# Mutations in a nanobody designed against a Bdellovibrionales ankyrin repeat domain-containing protein

Target, an ankyrin repeat domain-containing protein from Bdellovibrionales: MLKGFNSDVEFDGRTYHVQTEDWGQRNPFLVSRVFLHGAVLRTLKTSYTDVLPEALAKDKQALHLAMELQHQKILDLLLSGKLVN

Starting nanobody, numbered sequentially along the chain: EVQLVESGGGLVQPGGSLRLSCAASGSISSFFLLAWYRQAPGKGRELVAGILRNGRTYYADSVKGRFTISRDNAKNTLYLQMNSLRPEDTAVYYCAFSGPFSLEGSSNRYWGQGTLVTVSS

Modelled complex:
Amino acid sequence: MLKGFNSDVEFDGRTYHVQTEDWGQRNPFLVSRVFLHGAVLRTLKTSYTDVLPEALAKDKQALHLAMELQHQKILDLLLSGKLVN
Amino acid sequence: EVQLVESGGGLVQPGGSLRLSCAASGSISSFFLLAWYRQAPGKGRELVAGILRNGRTYYADSVKGRFTISRDNAKNTLYLQMNSLRPEDTAVYYCAFSGPFSLEGSSNRYWGQGTLVTVSS
């Protein structure tokens, strides 16, 4: 399992927490959750092979980059108001 | 949405070289994986080479040392330099660009139409 990402984001007077985790090769998903005041608002679950070809699905650096970009994209969608509205 | 158009395929003798291009209709810098795939007759599509957003490259074992993937973000173009070509490299070559995930109703991967490479004496 790879080290995940955690961020706090301010939007429209509210503080959101975004967590992105790697569930590991036995459960091959990159999972992001968006929290507001401790409640989960959204869960976004991406399989390794949806984001990477099979040949790269075990490459730790490729997976970590995919996880980082998924996390950053979710932050961008929150800041633009497109994720929770 | 991005449109991808491959070019540079053709007929070449064994030991020859070709350079494939994949021209994109929009920015390529936002994708996390830019890749070349190939599909030989009667076979599945296989990854040949990839370049990650951070510049790291991947090559299939069958092409290491012979093929070089590169990109030009200013021209929105992905390249594959193919040297020391062999008959087993004969295939339709496709470029593909991948994002980190898809939202409902959108794709996280875009494909070109393909360009044929034939290696024969």

All structures and changes in binding described here were computed, and none was measured.

Mutant 1. S106G, in CDR3 of the binder, was predicted to improve binding and became the incumbent. The serine had made no stable contact, and the glycine only grazed target D50, but neighbouring binder S107 now rested against that aspartate. The flexibility of glycine may have let the loop settle closer to the target.

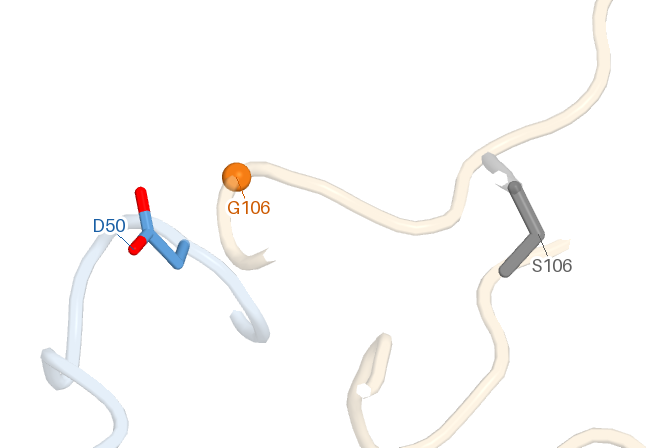
S106G near target D50, with the old binder overlaid on the new pose, the old side chain in gray, the new residue in orange and the target in blue. Dashes in these pictures mark polar contacts in a single prediction; the text counts only contacts that most of the models share.

Mutant 2. S98T, also in CDR3, ranked better and was kept. Serine had only brushed V51 on a target helix, whereas threonine packed against it. The added methyl group probably suited this nonpolar neighbour, outweighing the loss of contact between binder F101 and target L44.

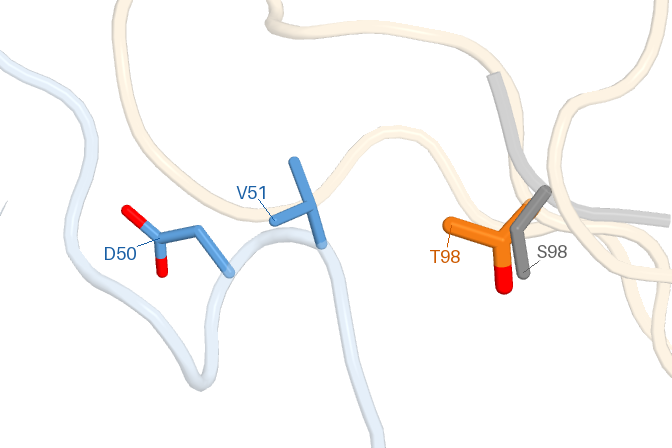
S98T with target D50 and V51.

Mutant 3. N54A, in CDR2, was predicted to impair binding and was dropped. Asparagine had lain against the helical target residue L65, which alanine scarcely reached. Although polar, the longer side chain apparently provided useful cover for the leucine.

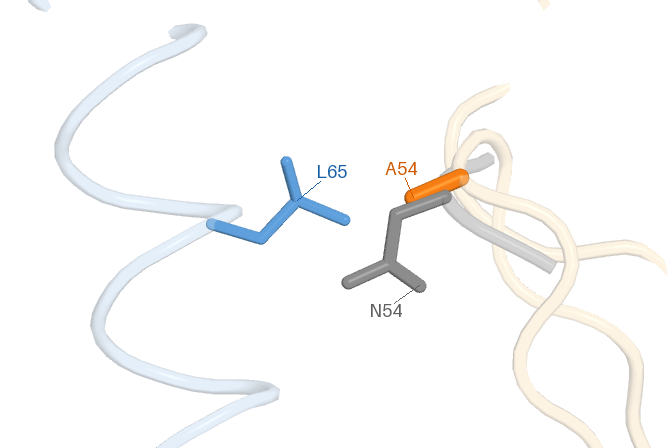
N54A beside target L65.

Mutant 4. L103I, in CDR3, ranked worse than the incumbent. Leucine had contacted target L77, and isoleucine reached target L44 and L83 as well, so the contacts did not explain the result. Branching next to the backbone may have suited the loop less well.

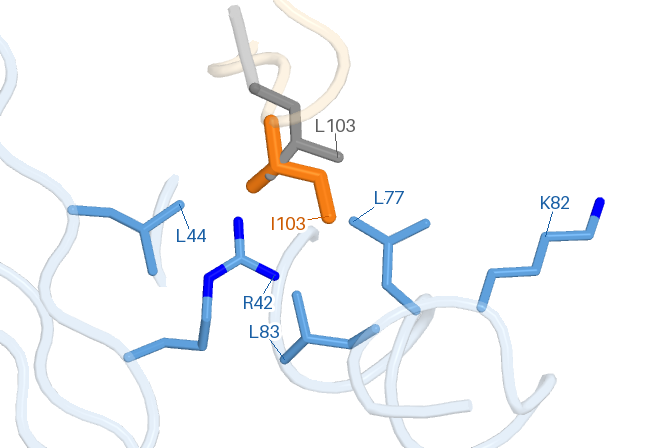
L103I among target R42, L44, L77, K82 and L83.

Mutant 5. L52F, in CDR2, was predicted to be helpful and was carried forward. Phenylalanine preserved the leucine's contact with target A62 and extended to the target's own L52. The larger ring plausibly filled more of the nonpolar space between that helix and the nearby target loop.

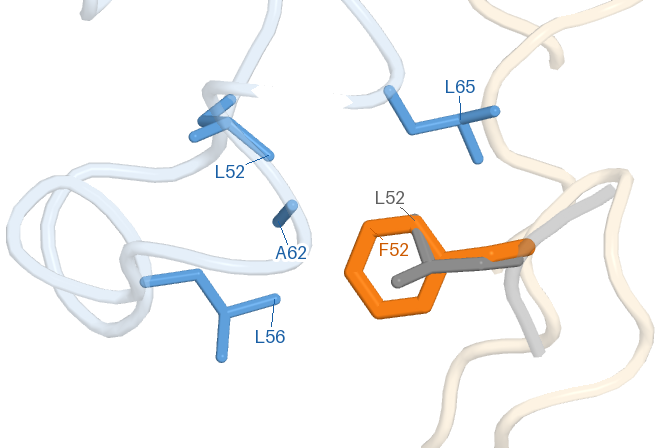
Binder L52F with target L52, L56, A62 and L65.

Mutant 6. F32P, in CDR1, ranked far worse. The phenylalanine had occupied a hydrophobic patch formed by target V51, L52, L65, A66 and L69. With proline, the complex could not be modelled reliably, so its contacts were uncertain. Losing the ring and constraining the backbone could both have contributed.

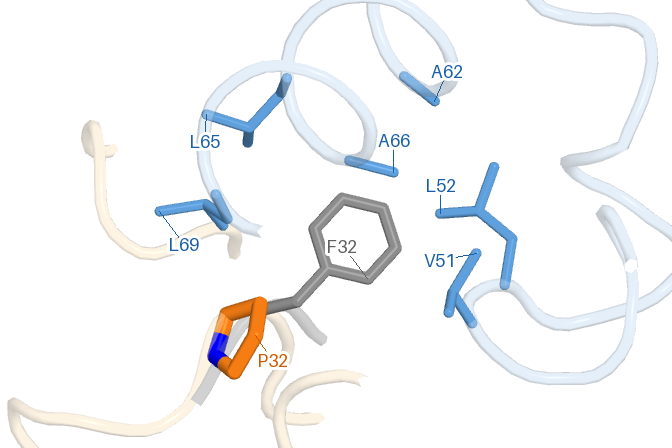
F32P with target V51, L52, A62, L65, A66 and L69.

Mutant 7. N108L, in CDR3, was predicted to improve binding, giving a new incumbent. Where asparagine had merely skimmed target D50, leucine lay against both D50 and V51, probably extending the nonpolar cover over the valine. Elsewhere, binder L103 gained contact with target L44, while binder F52 lost target L52 and binder S107 lost D50.

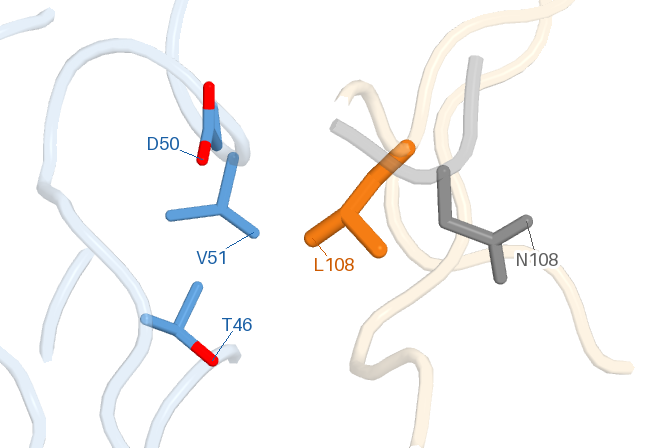
N108L with target T46, D50 and V51.

Mutant 8. F32Y was predicted to be very harmful. Tyrosine formed a hydrogen bond to the backbone of target V51 but gave up the phenylalanine's contacts with target A62 and L65. Binder R56 also lost its hydrogen bond to target Q61, and new CDR3 contacts did not compensate. The hydroxyl probably fitted poorly in a tight, nonpolar site, even with a bonding partner available.

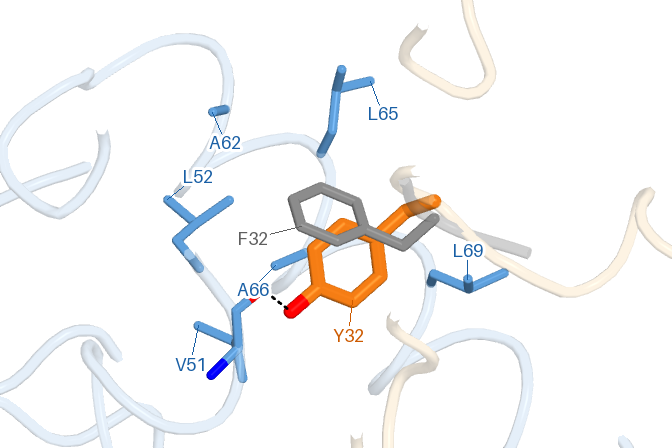
F32Y with target V51, L52, A62, L65, A66 and L69.

Mutant 9. L108Q ranked worse, so leucine stayed. Glutamine held neither target D50 nor V51, and two other CDR3 contacts lapsed, those of P100 with target L69 and F101 with target I74. Together with the earlier asparagine, this suggested that a nonpolar side chain served position 108 better than an amide.

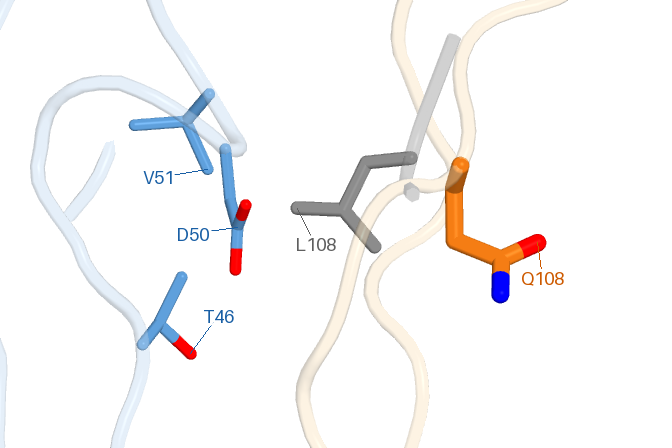
L108Q with target T46, D50 and V51.

Mutant 10. P100G, in CDR3, was predicted to impair binding severely. Proline had sat against target L69, whereas glycine made only glancing contact with L69 and V51. Binder F32 lost target V51 and A62, and binder R53 lost L69. New hydrogen bonds, from the binder G99 backbone to target K73 and from binder S107 to the target D50 backbone, did not make up the difference. Proline may have both supplied packing and held the loop in shape.

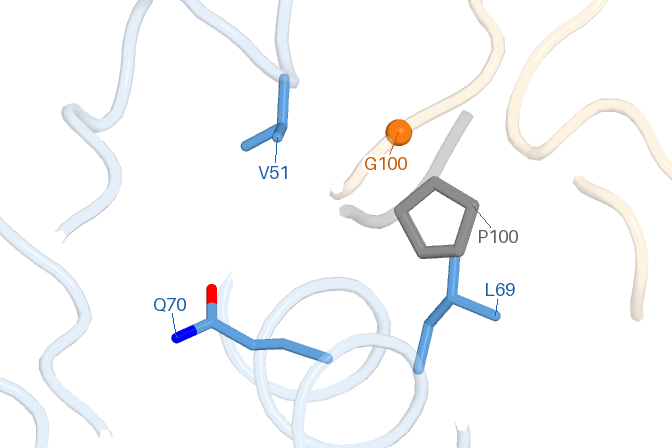
P100G with target V51, L69 and Q70.

Mutant 11. P100W also ranked far worse. Tryptophan lay against target K73 instead of L69, and binder F32, R56 and L108 each lost contact with part of the target. Since both a smaller and a larger residue fared badly, the site probably depended on proline's compact, rigid ring.

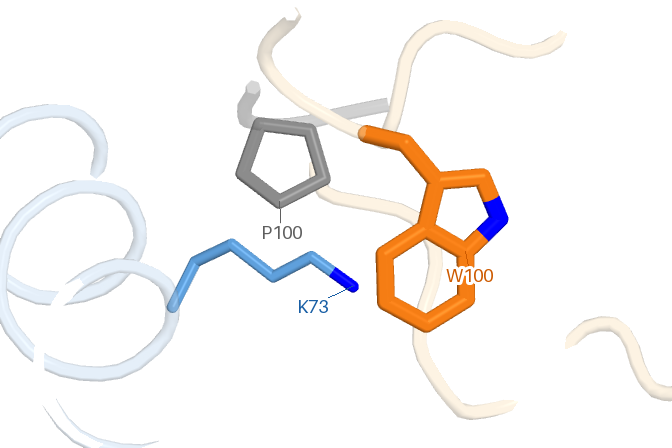
P100W near target K73, with the old binder overlaid on the new pose.

Mutant 12. G99R, in CDR3, was predicted to be harmless but no more helpful than glycine, and it was not adopted. Both residues made only marginal contact with target V51, and binder F52 lost a contact with target L56. Tolerance of so large a charged group suggested that the side chain pointed away from the interface.

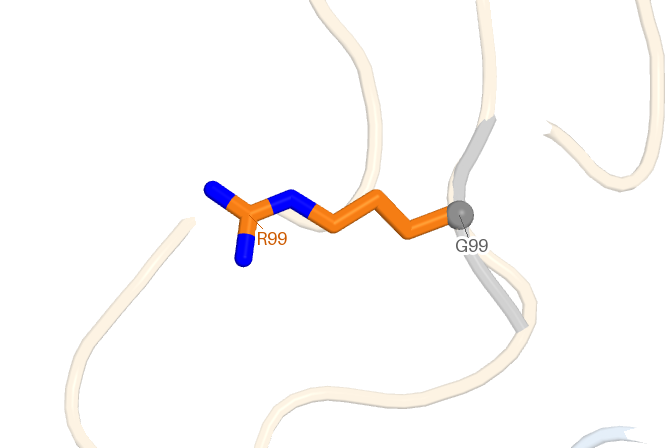
G99R, with no target residue close enough to be drawn.

Mutant 13. R56S, in CDR2, was predicted to impair binding greatly. Arginine had formed a salt bridge with D59 in a target loop and a hydrogen bond to target Q61. Serine made neither and only grazed target L65. It presumably lacked both the reach and the positive charge needed to engage the aspartate.

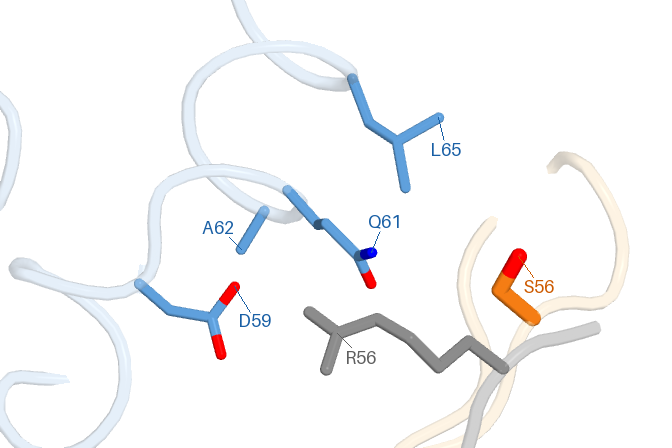
R56S with target D59, Q61, A62 and L65.

Mutant 14. F32L ranked worse. Leucine retained target V51, L65, A66 and L69 but not L52 or A62, and binder L108 came away from V51. A nonpolar side chain thus preserved much of the packing, but apparently could not fill the site as the aromatic ring had.

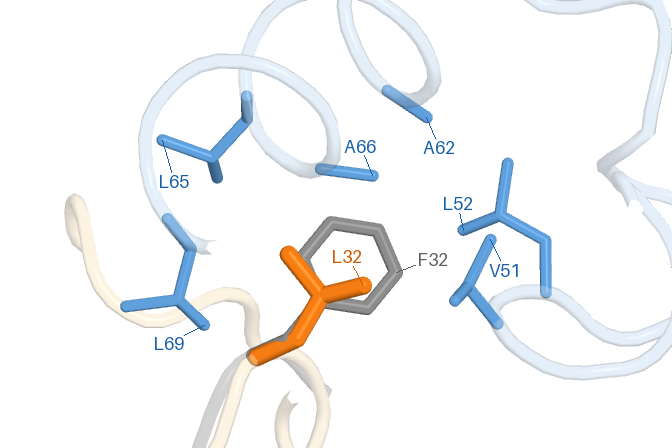
F32L with target V51, L52, A62, L65, A66 and L69.

Mutant 15. For F32I, the predicted harm was large. Of the phenylalanine's partners on the target, isoleucine kept only A66 and L69. Binder L108 again lost V51, and new hydrogen bonds from binder R109 to the backbone of target T49 and L52 did not offset the losses. Isoleucine is as large as leucine, so the steeper decline pointed to shape as well as hydrophobicity.

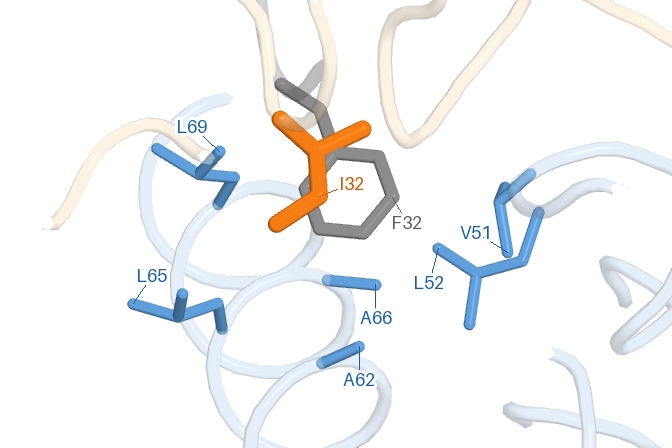
F32I with target V51, L52, A62, L65, A66 and L69.

Mutant 16. R53I in CDR2 and G99L in CDR3 together ranked better, and both entered the incumbent. Arginine had lain against target L69, while isoleucine settled on L65, a chemically suitable nonpolar partner. L99, like the glycine, hardly reached target V51. Binder F52 exchanged target L65 for L52, binder F32 lost A62, and binder R56 lost its hydrogen bond to Q61. Neither mutation was tested alone, so the gain could not be assigned to either.

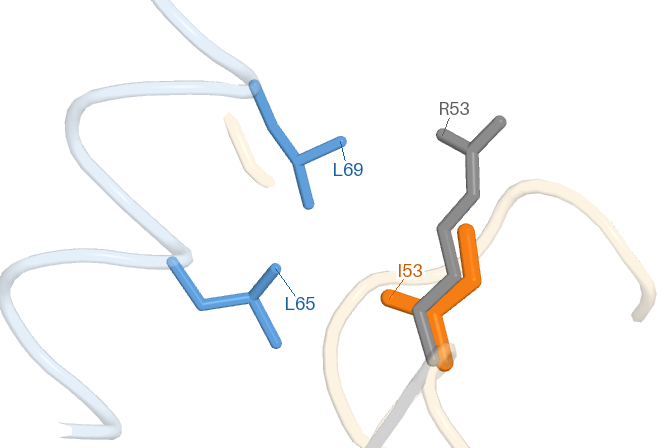
R53I with target L65 and L69.

Mutant 17. L33W, in CDR1, was predicted to be harmful. Tryptophan kept the leucine's contact with target P53 and added L56, but binder framework residues Y37 and L47 lost P53 and L56, respectively. The bulky ring may simply have displaced existing packing.

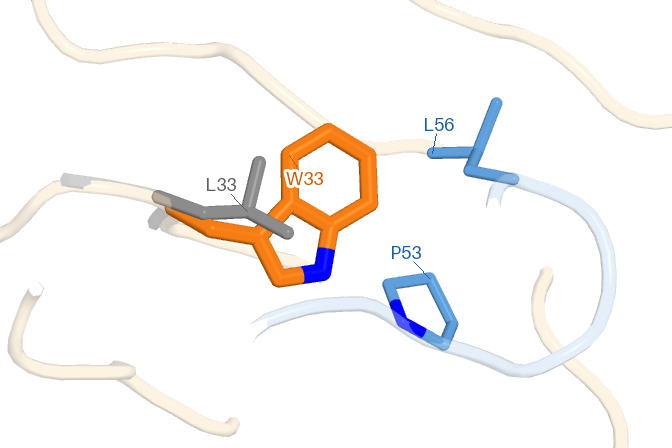
L33W with target P53 and L56.

Mutant 18. R56F ranked far below the incumbent. The salt bridge to target D59 disappeared, and phenylalanine only brushed target Q61, although binder F52 regained target L65. As with serine, the likely cost was the missing charge, for which bulk was no substitute.

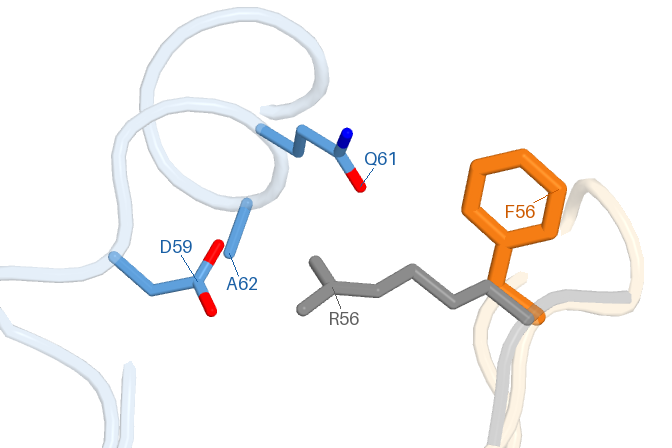
R56F with target D59, Q61 and A62.

Mutant 19. R56T and Y58V, both in CDR2, were together predicted to impair binding severely. Threonine lost the salt bridge to target D59 and found no stable partner, while valine scarcely reached target L56, which tyrosine had covered. Binder F52 again picked up target L65. The result matched the other replacements of R56, leaving the separate effect of Y58V unknown.

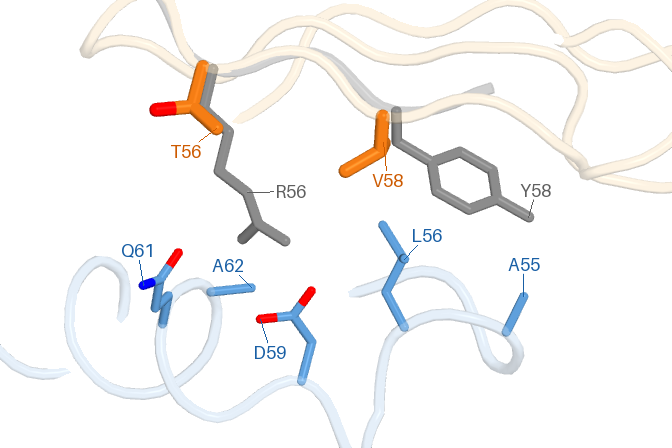
R56T and Y58V with target A55, L56, D59, Q61 and A62.

The best design was mutant 16, which carried L52F, R53I, S98T, G99L, S106G and N108L. It ranked far better than the starting nanobody, and its interface was predicted with confidence.

Final sequence: EVQLVESGGGLVQPGGSLRLSCAASGSISSFFLLAWYRQAPGKGRELVAGIFINGRTYYADSVKGRFTISRDNAKNTLYLQMNSLRPEDTAVYYCAFTLPFSLEGGSLRYWGQGTLVTVSS

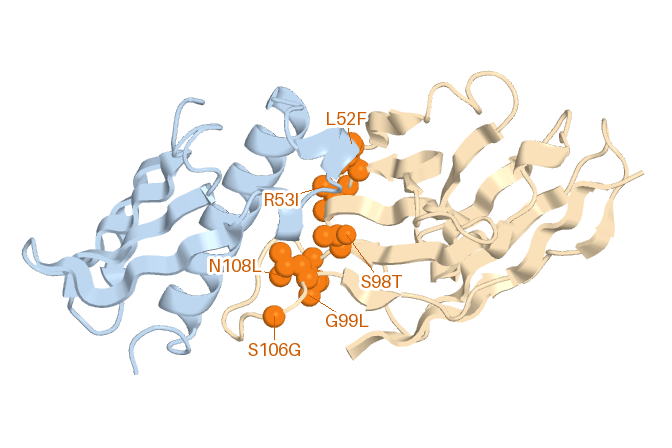
The final complex, with the target in pale blue, the binder in pale orange and side chains that differ from the start as orange spheres.

Overall, the predictions favored close nonpolar packing on the target's helices, together with a salt bridge. Binder position 32 called for phenylalanine against target V51, L52, L65, A66 and L69, position 100 for proline against L69, and position 56 for arginine paired with D59. Around these, the preferred binder residues were phenylalanine at 52 against target L52 and A62, threonine at 98 and leucine at 108 against V51, and glycine at 106. Binder I53 and N54 covered target L65, though isoleucine was favored only in combination with L99. Binder F101 and L103 covered the surface around target L44, I74 and L77, while binder L33, Y37, L47 and Y58 held target P53 and L56. Of these, F101, Y37 and L47 were never varied.

The predictions argued against replacing binder F32, R56 or P100, and against alanine at 54, an amide at 108, isoleucine at 103 or tryptophan at 33. Extra contacts or hydrogen bonds were not enough in themselves, and the favored designs added nonpolar packing while keeping the F32 ring, the P100 ring and the salt bridge in place.